Q: The target is the CXXX repeat peptide modification system protein from Bacillota.

Target sequence: MTTKEVWQLNDEEFKEIEDLFEKKIALENLSKIIDADNQKLYDKLIKDYGKTVHEFNSWWDKMAKKYSWEGKNWWLDFETKKIMTNQ

Starting nanobody sequence: EVQLVESGGGLVQPGGSLRLSCAASGFDFSKRWMSWVRQAPGKGLEWIGRIKSDGSTRYNPSLQSLVTISRDNSKNTLYLQMNSLRAEDTATYYCARGMAIGGGFAYWGQGTTVTVSS

Predicted starting complex, target first:
Amino acid sequence: MTTKEVWQLNDEEFKEIEDLFEKKIALENLSKIIDADNQKLYDKLIKDYGKTVHEFNSWWDKMAKKYSWEGKNWWLDFETKKIMTNQ
Amino acid sequence: EVQLVESGGGLVQPGGSLRLSCAASGFDFSKRWMSWVRQAPGKGLEWIGRIKSDGSTRYNPSLQSLVTISRDNSKNTLYLQMNSLRAEDTATYYCARGMAIGGGFAYWGQGTTVTVSS
């Protein structure tokens, strides 16, 4: 199995997915410390998490369509800001 | 050829500690970020954290109190110290070169299995 670079993110594109990833992780962590008796806050957390996960997953489809990426199962290498796929 | 070989897995009792190692070869280890990820049986990959070439670390917030990532550049070895282990920490643990999101790494090892059981 070999890997192939399909795209080099610019700074704006990288910041967009970085922010989504960090928000997703932050909401996951918050879910572990929130008071179960605070129903309003819990309901808002679940709604915000669902939206964030949707946006995170949709970012890949948006970018692949915009730039006509080949392949599937893309991932982002944070060190190089490159989008990779397996061949 | 890049190679990453994890070791140190095994059976451990709840509350116990374990240190995993990852031997790296085929690249300049001292210049690369490294990551640990894990996969529990029947679950997806879970990111544990990464360590930059200068030794600075970042962790999955849900695991931050349980894990410490370190590196020894003179031995081309990456380490994961795990403490206060729980049954839910049962997984195959992988080291990888770089930090990635979306479901893959360009280079990662075969994994070492940790089982936490009473």

A: All structures and effects on binding described here come from computational prediction, not from laboratory measurement.

Q: With the starting nanobody as the reference, what do R58H and M99I do?

A: The binder's Arg58, in CDR2, forms a salt bridge with target Glu22. Its Met99, in CDR3, rests against target Phe21 and Phe78, sharing a backbone hydrogen bond with the latter. Predicted affinity decreases, and no reliable binding arrangement emerges. Histidine is shorter and mostly uncharged, so it probably loses the salt bridge, though either substitution could be responsible.

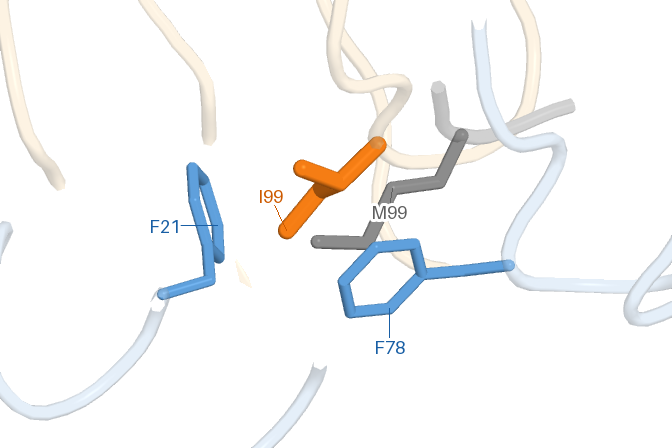
M99I beside target Phe21 and Phe78, with the old side chain gray, the new one orange and target residues blue. In every panel, a dashed line is a polar contact in that particular model; only those that persist from model to model count as bonds in the text.

Q: What about G98Y with G104F?

A: These CDR3 glycines only graze the target, Gly98 at Glu79 and Gly104 at Trp75. The pair is expected to hurt. The variant's placement is uncertain, but large rings may crowd the loop.

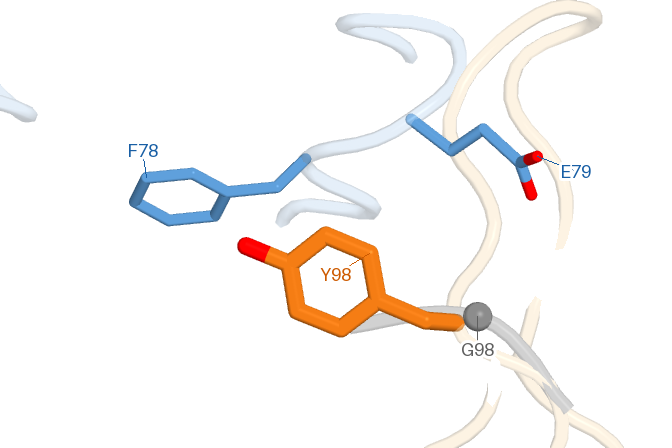
G98Y overlaid on the reference pose, near target Phe78 and Glu79.

Q: And W33Y with G102P?

A: Trp33, in CDR1, lies against target Glu79 and makes a backbone hydrogen bond to it, while binder Gly102 brushes target Trp60, Trp74 and Trp75. This variant is predicted to be damaging, with no dependable contacts to inspect. Tyrosine offers less surface, and proline may bend CDR3 unfavorably here.

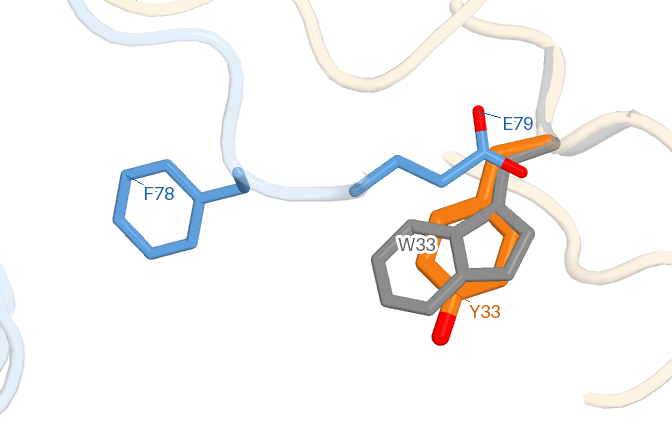
W33Y overlaid on the reference pose, with target Phe78 and Glu79.

Q: How does M99I fare alongside F105W?

A: Binder Met99 sits against target Phe21 and Phe78, and Phe105, also in CDR3, lightly meets target Thr3 and Trp75. Predicted affinity decreases, and the complex is poorly defined. Branched isoleucine may fit worse than flexible methionine, but it again comes with a second substitution.

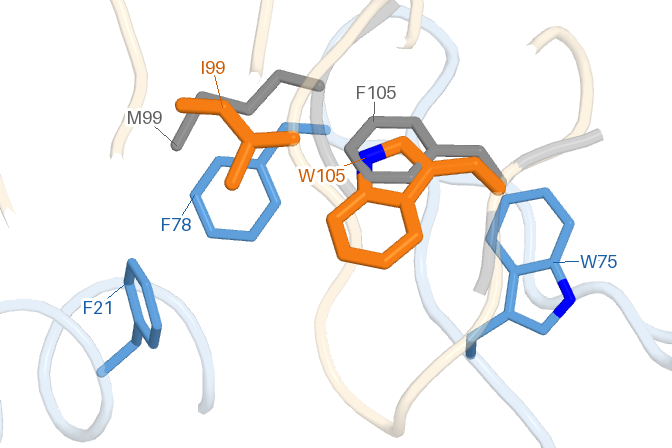
M99I and F105W with target Phe21, Trp75 and Phe78.

Q: What happens with I101G and F105H?

A: Ile101, in CDR3, nestles among target Phe21, Phe56, Trp60, Leu76 and Phe78, its backbone hydrogen-bonded to that of Leu76. Binder Phe105 skims target Thr3 and Trp75. These substitutions are expected to hurt. The binder cannot be placed reliably, plausibly because glycine leaves that hydrophobic pocket empty.

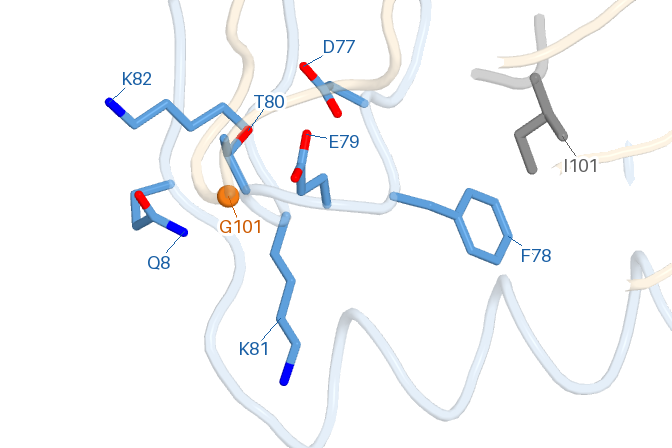
I101G superimposed on the reference pose, with target residues including Asp77, Phe78 and Glu79.

Q: What of G98N and G104V?

A: The binder's two glycines have only marginal contact with target Glu79 and Trp75, respectively. The combination is predicted to be damaging and yields no trustworthy pose. Since smaller replacements also fare poorly, at least one site may need glycine's compactness or backbone freedom.

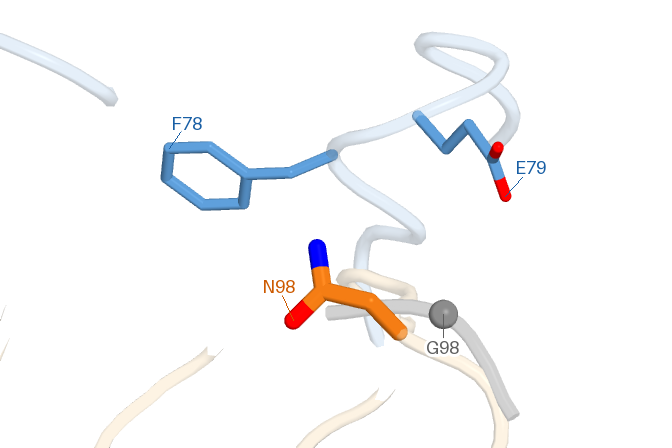
G98N superimposed on the reference pose, beside target Phe78 and Glu79.

Q: Suppose the substitutions are R32H and M99L?

A: Arg32, in CDR1, makes a salt bridge with target Glu79, and binder Met99 covers target Phe21 and Phe78. Predicted affinity decreases, leaving the new contacts unclear. Leucine stays hydrophobic, so the cause may be its shape or the loss of arginine's charge.

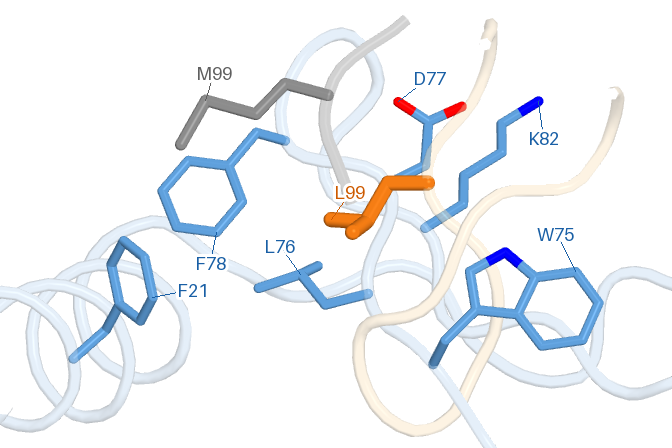
M99L overlaid on the reference pose, with target residues including Phe21, Leu76 and Phe78.

Q: And R32F with M99D, at the same positions?

A: Again, these replace the binder's partners for target Glu79 and for target Phe21 and Phe78. The variant is expected to hurt. No clear complex results, but phenylalanine cannot form a salt bridge, and charged aspartate probably sits badly against aromatic rings.

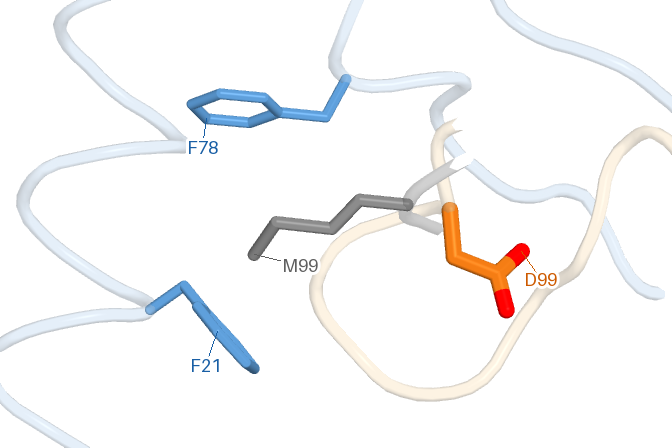
M99D next to target Phe21 and Phe78.

Q: How do R58N and G103D compare with the reference?

A: Binder Arg58 pairs with target Glu22, while Gly103, in CDR3, just reaches target Trp75. Together the substitutions are predicted to be damaging, and the binding geometry is unresolved. Removing a positive charge and adding a negative one may suit this partly acidic site poorly.

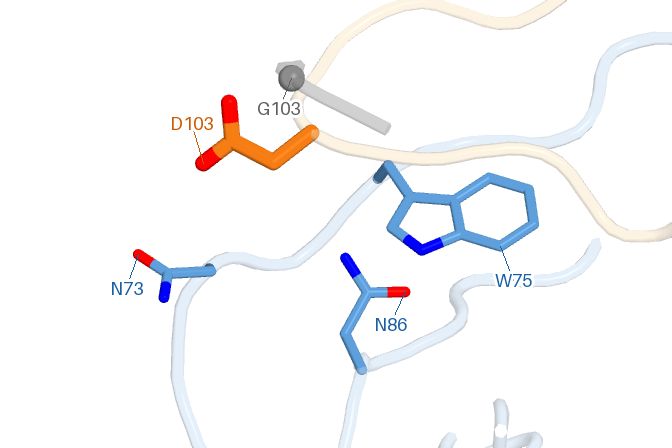
G103D with target Asn73, Trp75 and Asn86.

Q: What comes of W33P and I101T?

A: Binder Trp33 leans on target Glu79, and binder Ile101 fills the hydrophobic pocket. Predicted affinity decreases, so the starting design remains the reference. Without a credible pose the reason is conjecture: proline removes a broad ring, while threonine is smaller and more polar than isoleucine.

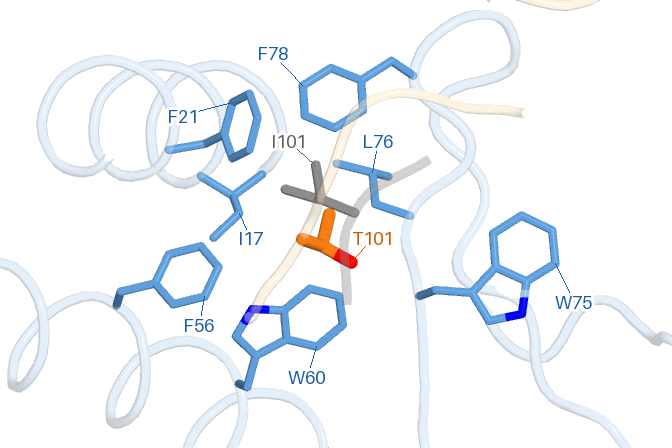
I101T among target residues including Phe21, Phe56, Trp60, Leu76 and Phe78.

Q: What about G103P with A106G?

A: In CDR3, Gly103 and Ala106 both graze target Trp75, and Ala106 also brushes target Thr3. The pair is expected to help, and this variant becomes the reference. Pro103 settles against target Trp60, Asn73 and Trp74, while Gly106 keeps a faint contact with Trp75. Elsewhere, binder Arg32 adds a salt bridge to target Asp77 and packing against Glu79, and binder Trp33 gains target Phe78, although binder Pro61 loses its packing with target Ile25 and Asn29. Proline's ring probably adds nonpolar contact and steadies the loop, but its effect is not separated from A106G.

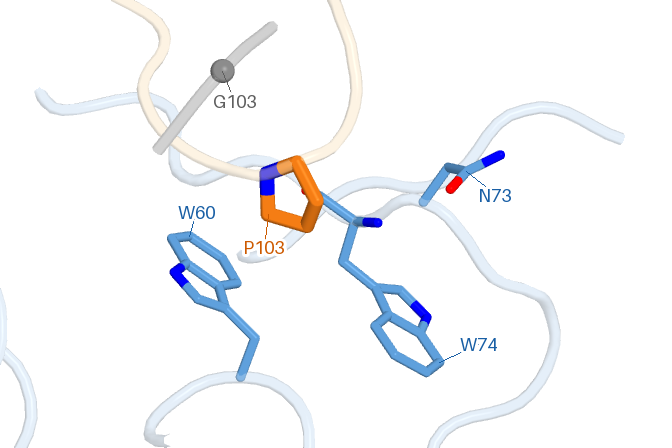
G103P with target Trp60, Asn73 and Trp74, the previous binder overlaid on the new pose.

Q: On that reference, what do R32K and M99V do?

A: Binder Arg32 now bridges target Asp77 and Glu79, and binder Met99 still meets target Phe21 and Phe78. Predicted affinity decreases sharply, with no convincing bound arrangement. Lysine keeps the charge but may not span both acids, and valine may fall short of the rings.

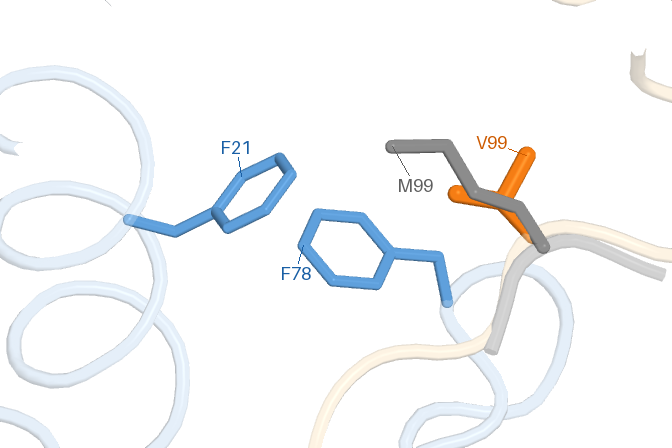
M99V beside target Phe21 and Phe78.

Q: And if M99V comes with W33Y?

A: Binder Trp33 lies against target Phe78 and Glu79, sharing Phe78 with binder Met99. This variant is predicted to be severely damaging. Its contacts cannot be read reliably, but shrinking both side chains could leave Phe78 poorly covered.

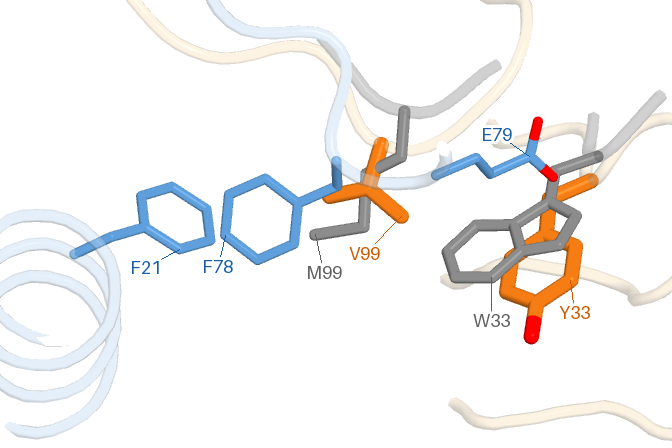
M99V and W33Y with target Phe21, Phe78 and Glu79.

Q: How do G102D and G106Q fare?

A: Binder Gly102 skims target Phe56, Trp60, Trp74 and Trp75, and binder Gly106 skims only Trp75. The substitutions are expected to hurt considerably, and the binder's position becomes uncertain. Light contact need not mean spare room: aspartate could push both bulk and charge against aromatic residues.

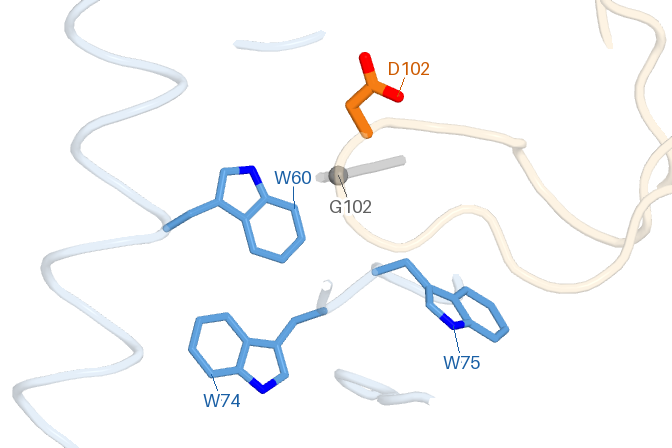
G102D near target Trp60, Trp74 and Trp75.

Q: What happens with A100T and Y107D?

A: In CDR3, Ala100 rests on target Trp75, while Tyr107 lies against target Thr3 and hydrogen-bonds to it. Predicted affinity increases greatly, and both substitutions join the reference. Thr100 contacts target Asp77 as well as Trp75, whereas Asp107 loses the hydrogen bond and hardly reaches Thr3. Threonine may fill the space better, but these contacts do not fully explain so large a gain, and neither substitution is assessed alone.

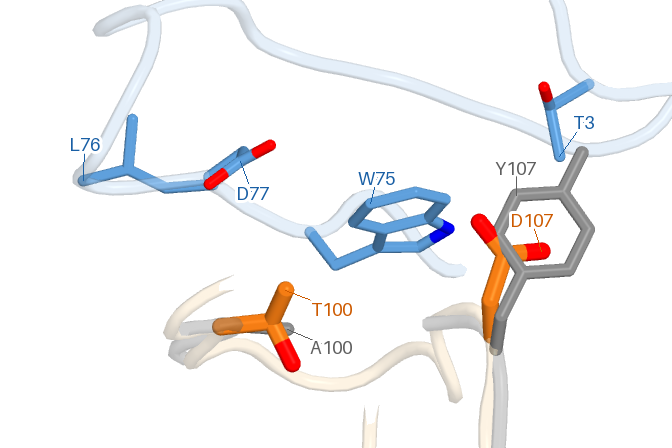
A100T and Y107D with target Thr3, Trp75, Leu76 and Asp77.

Q: What of R58H with G104E?

A: Binder Arg58 retains its salt bridge to target Glu22, and binder Gly104 now shares a backbone hydrogen bond with target Trp74. The pair is predicted to be highly damaging, so the reference stands. No dependable pose emerges, though histidine probably weakens the charge pairing and glutamate may distort the loop.

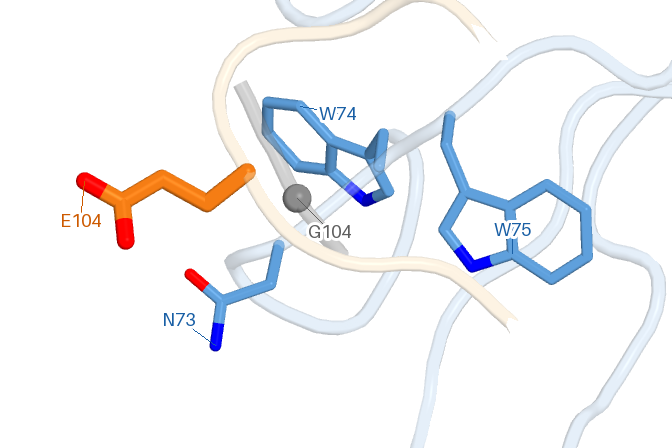
G104E beside target Asn73, Trp74 and Trp75.

Q: Which design is best overall?

A: It is the variant carrying A100T, G103P, A106G and Y107D. Its predicted affinity is far above that of the start, and its interface is modelled with moderate confidence.

Final sequence: EVQLVESGGGLVQPGGSLRLSCAASGFDFSKRWMSWVRQAPGKGLEWIGRIKSDGSTRYNPSLQSLVTISRDNSKNTLYLQMNSLRAEDTATYYCARGMTIGPGFGDWGQGTTVTVSS

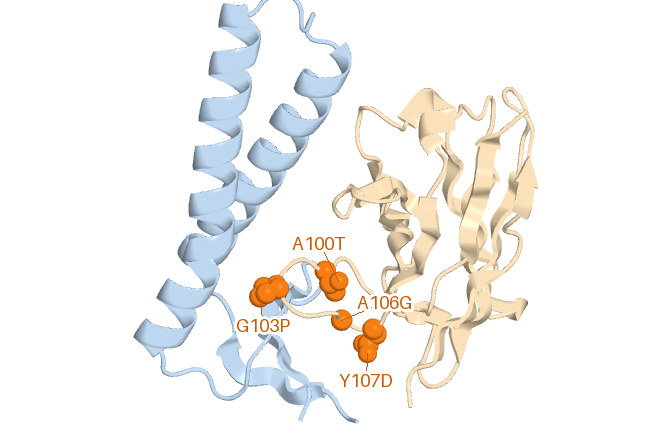
The whole final complex, with the target pale blue, the binder pale orange and side chains that differ from the start as orange spheres.

Q: What does this target want from a binder?

A: The predictions favor a CDR3 fitted to the target's aromatic surface: long, flexible Met99 against Phe21 and Phe78, hydrophobic Ile101 in the pocket, compact Thr100 beside Trp75 and Asp77, and Pro103 against Trp60 and Trp74. Backbone hydrogen bonds tie binder positions 99, 101 and 104 to target Phe78, Leu76 and Trp74.

Around that loop, they favor arginines at binder positions 32 and 58 for the target's acidic residues, and a broad ring at 33. In the final model's framework, Trp47 covers target Phe21 and Ile25, Asn60 and Ser62 hydrogen-bond to target Asn29, and Glu46 pairs with target Lys32, despite the like charge of binder Arg38 nearby.

They disfavor replacing those arginines, shrinking Trp33 or Ile101, putting branched or charged residues at 99, and enlarging the glycines at 98, 102 and 104. Because every variant changes two positions, each single-residue preference remains an inference.